A nanobody against a Streptomyces luteireticuli I36 protein

The surface this nanobody covers is built around a beta strand rich in phenylalanine, with a charged loop and a short polar helix nearby. It belongs to a peptidase inhibitor family I36 protein from Streptomyces luteireticuli.

Target sequence: MRVGFARLATCAGAVALLAGLSATSATATARVAPDSGDCRQGEFCLWDDADYQGRFGFFTSQVANLRQNGLNDNVSSVINKTDRSWCLYRDADFSGEYRVIRPGQWVPNLRNSTWGFNDMASSARPC

Starting nanobody (VHH) sequence: QVQLVESGGGPVEAGGSLRLSCAASGRISDRYSMAWFRQAPGKEREFLSVLWLQNGETSIADSVKGRFTMSRDPAKITVYLQMNGLKPEDTAVYYCAASSRRGFGVSPSESEYDDWGQGTQVTVSS

Residues are numbered sequentially along each chain, not by an antibody scheme. All structures and outcomes here come from computational assessment of the interface, and none was measured in an experiment.

At the start, the binder makes its main contacts through CDR3, its third binding loop, which lies along the target's strand from Phe56 to Phe59 and reaches the target's charged Asp38, Arg40 and Glu43. Each design makes one or two swaps in the parent, meaning the best binder so far, and is compared with it.

The first design combines F104V and G105S in CDR3. The binder's Phe104 rests against the target's Arg55 and Asn69 and forms backbone hydrogen bonds with Phe56 and Phe58, while the binder's Gly105 grazes the target's Phe58 and Phe59. The pair scores below the parent. No reliable binding arrangement is predicted. A branched valine or an added serine side chain might disturb the fit along the strand, but the two effects cannot be separated.

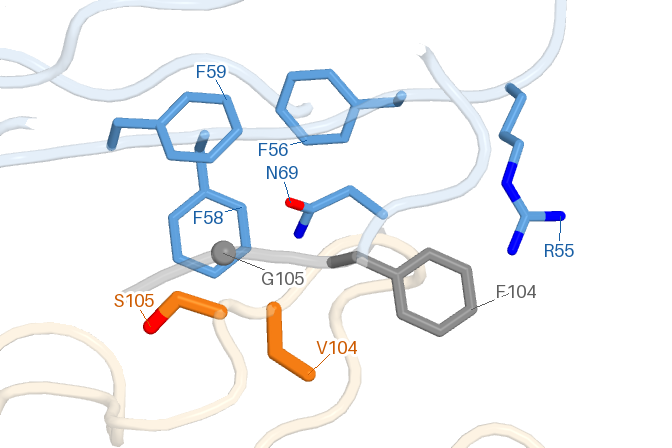
F104V and G105S are shown with old side chains in gray, new ones in orange, and the target's Arg55, Phe56, Phe58, Phe59 and Asn69 in blue. Here and below, any dashes link polar atoms that lie close in one sampled model; the text goes by what most predictions agree on, which may be fewer bonds.

F104M changes only the phenylalanine that lies against the target's Arg55 and Asn69. This design scores above the parent and takes its place. Met104 keeps the backbone bond to the target's Phe56 and the contact with Asn69, to which its backbone now also hydrogen-bonds, although it gives up Arg55 and the bond to Phe58. A flexible, unbranched side chain may let the loop settle better than a rigid ring does.

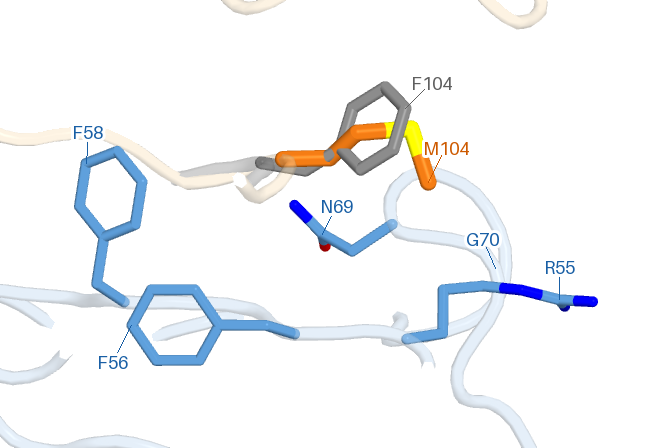
F104M is shown with the target's Arg55, Phe56, Phe58 and Asn69.

The binder's Ser107, further along CDR3, sits against the target's Phe58. With S107V, the design scores far below the parent, and its position on the target becomes uncertain. Valine looks like a natural partner for an aromatic ring, but it removes a hydroxyl and branches next to the backbone, where a small polar group may fit better.

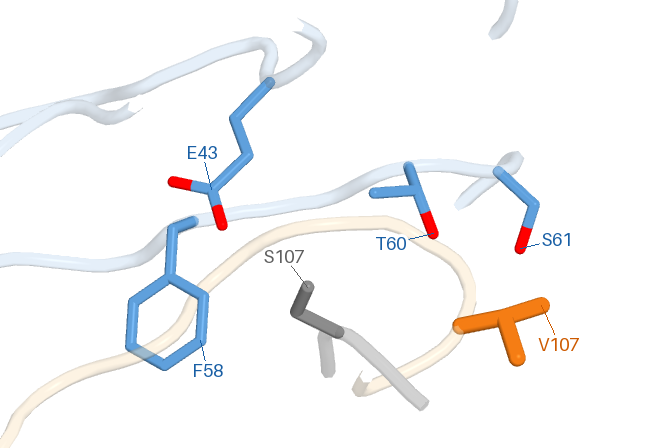
S107V is laid onto the parent's pose beside the target's Glu43, Phe58 and Thr60.

P108T replaces the neighboring proline, which only brushes the target's Thr60. The result scores above the parent, so the swap is kept alongside F104M. Thr108 hydrogen-bonds to the target's Thr60 through both backbone and side chain, and the binder's Val106 gains contact with the target's Phe59. Proline has neither a backbone NH nor a hydroxyl, so threonine probably helps by adding bonding capacity and relaxing a constrained backbone.

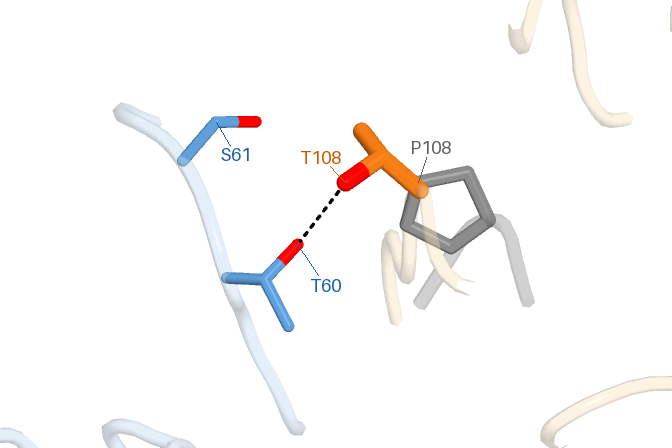
P108T is shown with the target's Thr60 and Ser61.

G103V adds a side chain to a CDR3 glycine that lightly touches the target's Phe56 and Phe58. It scores far below the parent, with no dependable model of the complex. Glycine can adopt backbone angles and fit spaces that other residues cannot, and either property could matter here.

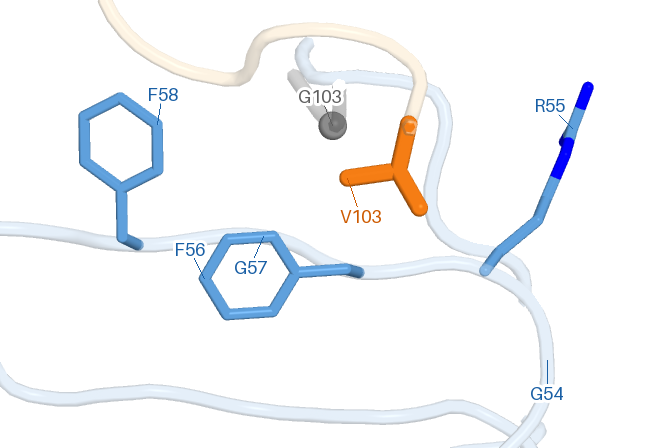
G103V is shown along the target's Gly54 to Phe58.

The binder's Glu112, late in CDR3, forms a salt bridge with the target's Arg40 and leans on Phe58, but also lies near the like-charged Glu43. E112F exchanges its charge for a ring. This design scores far below the parent and cannot be placed with confidence. The salt bridge is plausibly worth more than any relief from repulsion, though the ring may also be too large.

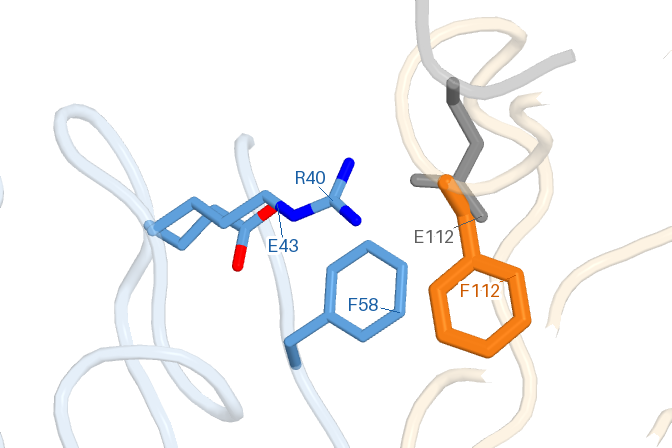
E112F is shown with the target's Arg40, Glu43 and Phe58.

R101Y alters a CDR3 residue facing the same patch. Arg101 makes a salt bridge with the target's Glu43, hydrogen-bonds to the backbone of Asp38, and lies against Phe58 and the similarly charged Arg40. The tyrosine version scores far below the parent, and no clear pose emerges. Tyrosine can stack and donate a hydrogen bond, but it probably cannot replace a positive group that ties together an acid and a backbone carbonyl.

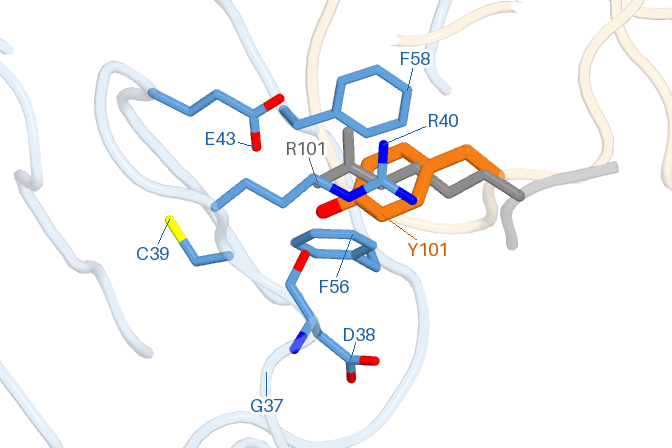
R101Y is laid onto the parent's pose among the target's Asp38, Arg40, Glu43 and Phe58.

R102F and G105Y bring two aromatic rings into CDR3. Arg102 pairs with the target's Asp38, bonds to the backbone of Gly54 and touches Phe56, while the binder's Gly105 skims the target's Phe58, Phe59 and Asn69. Together the swaps score far below the parent, leaving the complex poorly defined. The lost salt bridge, crowding at position 105, or both could be responsible.

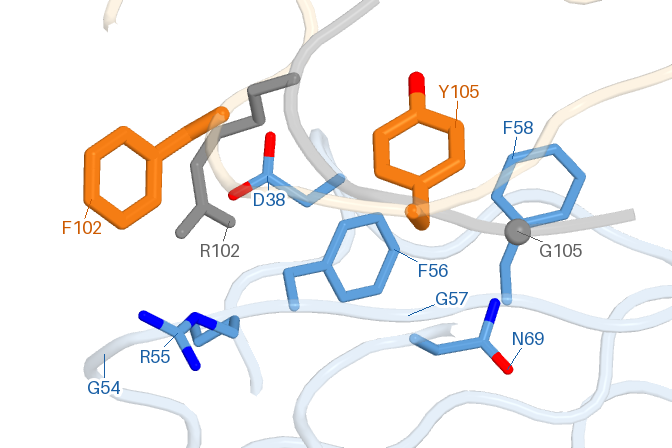
R102F and G105Y are shown with the target's Asp38, Gly54, Phe56, Phe58 and Asn69.

S107V returns, now in a parent that carries Thr108, with the serine still against the target's Phe58. Again the design scores far below its parent and lacks a trustworthy pose. The change next door apparently does nothing to make valine fit.

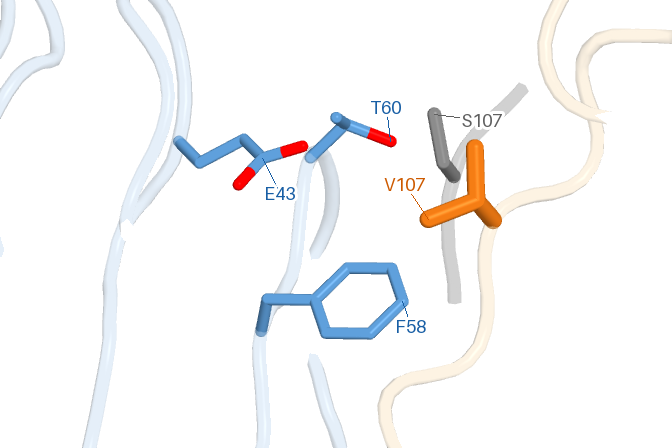
S107V is shown with the target's Glu43, Phe58 and Thr60.

R101M puts a long, neutral chain in place of the arginine that links the target's Glu43 and Asp38. The score falls far below the parent's, and the binder finds no well-defined position. Methionine could mimic arginine's hydrocarbon stem, so the result suggests that the stem alone is insufficient.

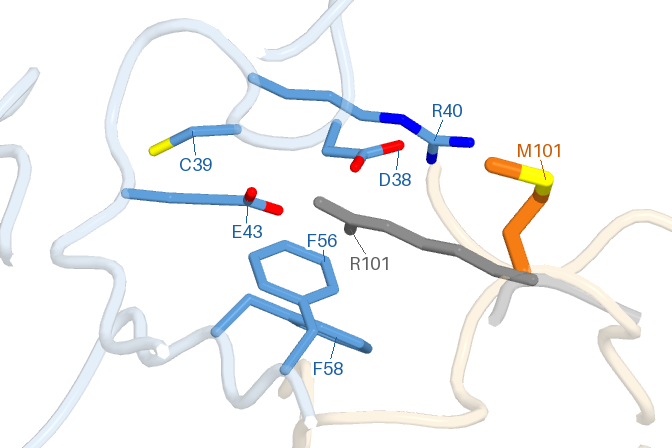
R101M is laid onto the parent's pose near the target's Asp38, Arg40, Glu43 and Phe58.

In CDR2, the binder's Trp52 has only glancing contact with Gln68 and Asn69 on the target's helix. W52V scores far below the parent, with no convincing bound arrangement. Such light contacts do not explain so large a drop. The ring may instead support the binder's own loops.

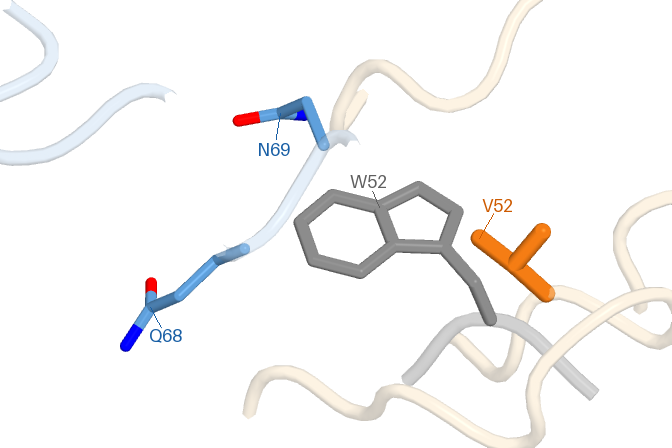
W52V is shown with the target's Gln68 and Asn69.

R101K keeps the positive charge of the residue that engages the target's Glu43, Asp38 and Phe58. This swap scores far below the parent, and the pose is uncertain. Lysine ends in a compact amine, whereas arginine reaches further and ends in a flat guanidinium group that donates hydrogen bonds in several directions. That geometry seems to be needed along with the charge.

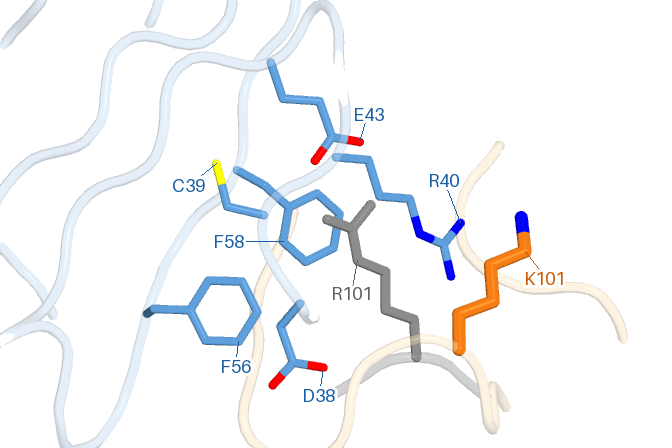
R101K is shown with the target's Asp38, Arg40, Glu43 and Phe58.

G103A adds just a methyl group to the glycine beside the target's Phe56 and Phe58. The design scores far below the parent and yields no reliable complex. Since alanine fares as valine does, the position probably needs glycine's backbone freedom or its lack of a side chain.

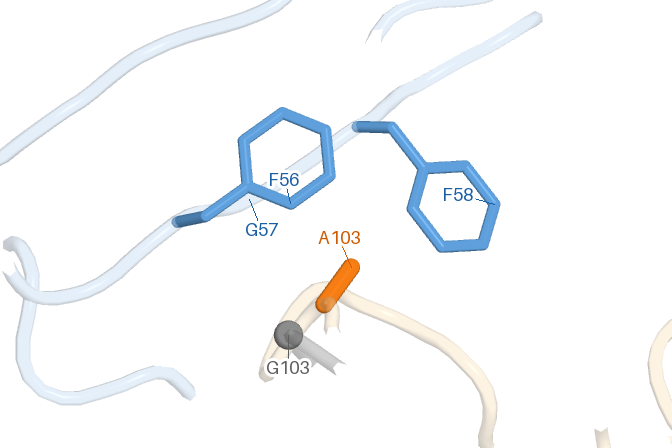
G103A is shown with the target's Phe56, Gly57 and Phe58.

G105T changes, by itself, the glycine that skims the target's Phe58, Phe59 and Asn69. It scores far below the parent, without a settled pose. The loop may pass too close to the target here to accept a side chain. That would also fit the paired designs with serine and tyrosine, though it does not clear their partner swaps.

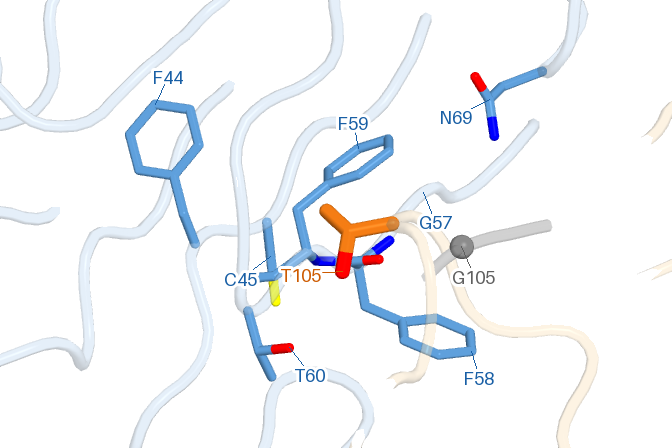
G105T is laid onto the parent's pose near the target's Phe58, Phe59, Thr60 and Asn69.

The next design pairs D30S in CDR1 with E57N in CDR2. The binder's Asp30 has no consistent contact with the target, and its Glu57 rests on the target's Gln68. This combination scores above the parent, and both swaps carry forward. Ser30 still has no lasting contact, whereas Asn57 stays against the target's Gln68 and adds a hydrogen bond to its backbone. The binder's Trp52 also settles onto Gln68. An amide can donate a hydrogen bond where a carboxylate cannot, which offers a plausible explanation, but neither swap is tested alone.

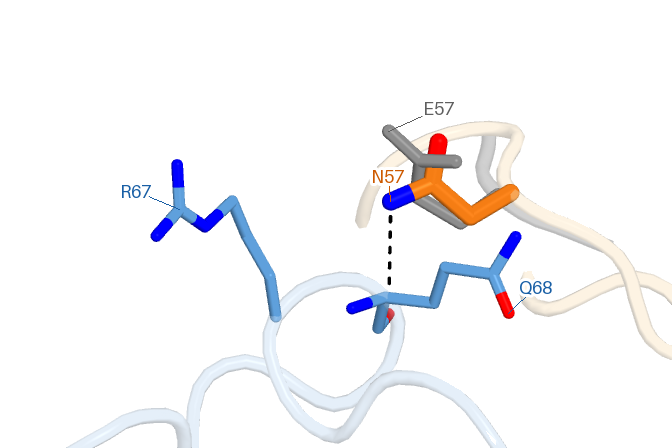
E57N is shown with the target's Arg67 and Gln68.

S107G removes the serine side chain that meets the target's Phe58. The design scores far below the parent. Gly107 hardly reaches that ring, and the losses spread: the binder's Val106 and Thr108 lose their backbone bonds to the target's Thr60, and its Arg102 comes away from the target's Phe56. Serine may be the size that steadies this stretch, with glycine too flexible and valine too bulky.

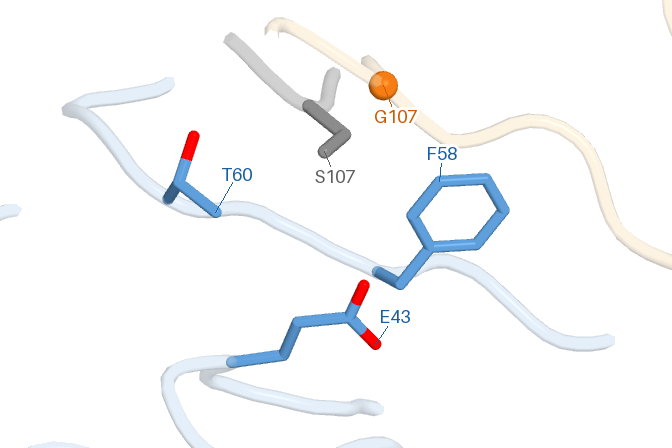
S107G is shown with the target's Glu43, Phe58 and Thr60.

The binder's Val106 pairs its backbone with those of the target's Phe58 and Thr60 and sets its side chain against Phe59. V106I lengthens it by one carbon. Scoring above the parent, this design becomes the new one. Ile106 keeps those interactions and also reaches the target's Val63, although the binder's Ser107 loses its close contact with Phe58. Isoleucine retains the branching that suits a strand and probably gains by covering more hydrophobic surface.

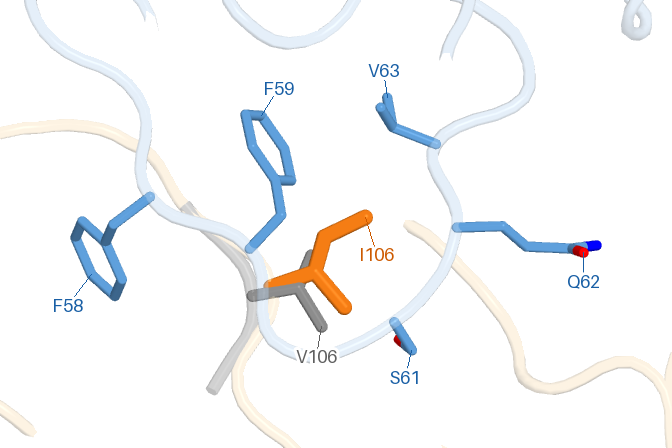
V106I is shown with the target's Phe58, Phe59 and Val63.

R101Q substitutes a neutral amide for the arginine bonded to the target's Glu43 and Asp38. It scores far below the parent, and its placement is unresolved. Glutamine can donate hydrogen bonds but is shorter and uncharged. Taken with tyrosine, methionine and lysine, it suggests that this site needs arginine's reach, charge and shape together.

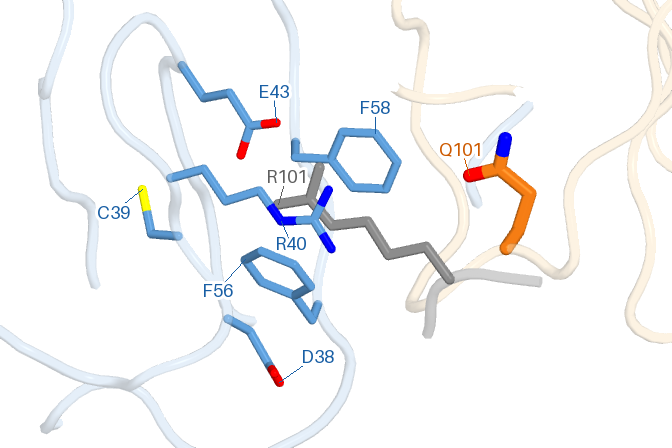
R101Q is shown with the target's Asp38, Arg40, Glu43 and Phe58.

The best design overall carries D30S, E57N, F104M, V106I and P108T. It scores far above the starting nanobody, and its interface is predicted with confidence.

Final sequence: QVQLVESGGGPVEAGGSLRLSCAASGRISSRYSMAWFRQAPGKEREFLSVLWLQNGNTSIADSVKGRFTMSRDPAKITVYLQMNGLKPEDTAVYYCAASSRRGMGISTSESEYDDWGQGTQVTVSS

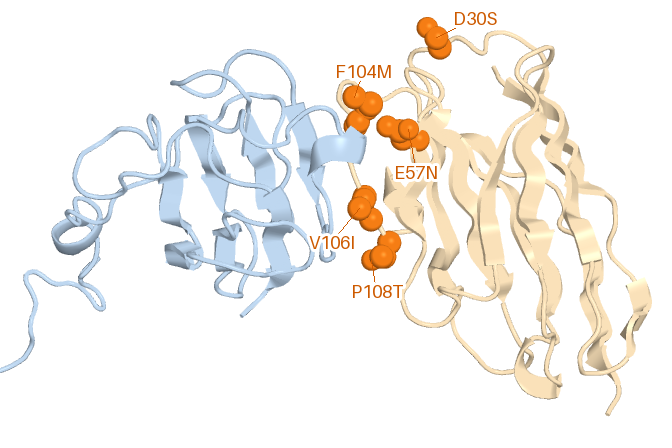
The final complex is shown with the target in pale blue, the binder in pale orange, and the side chains that differ from the start as orange spheres.

The predictions favor a binder whose CDR3 pairs its backbone with the target's Phe56, Phe58 and Thr60. Along that stretch they prefer a flexible methionine at binder position 104 against the target's Asn69, a hydrophobic isoleucine at 106 against Phe59 and Val63, and a hydrogen-bonding threonine at 108 beside Thr60. They also favor matching the charged loop, with the binder's Arg101, Arg102 and Glu112 facing the target's Glu43, Asp38 and Arg40, respectively. At the target's helix, the favored design has the large Trp52 and the amide of Asn57 against the target's Gln68. The evidence for the binder's Arg102 and Asn57 is less direct, since each is changed only as part of a pair.

The changes the predictions disfavor are adding side chains at the binder's Gly103 or Gly105, making Ser107 bulkier or stripping it to glycine, shrinking Trp52, trading salt bridges for aromatic rings, and replacing Arg101, even with lysine.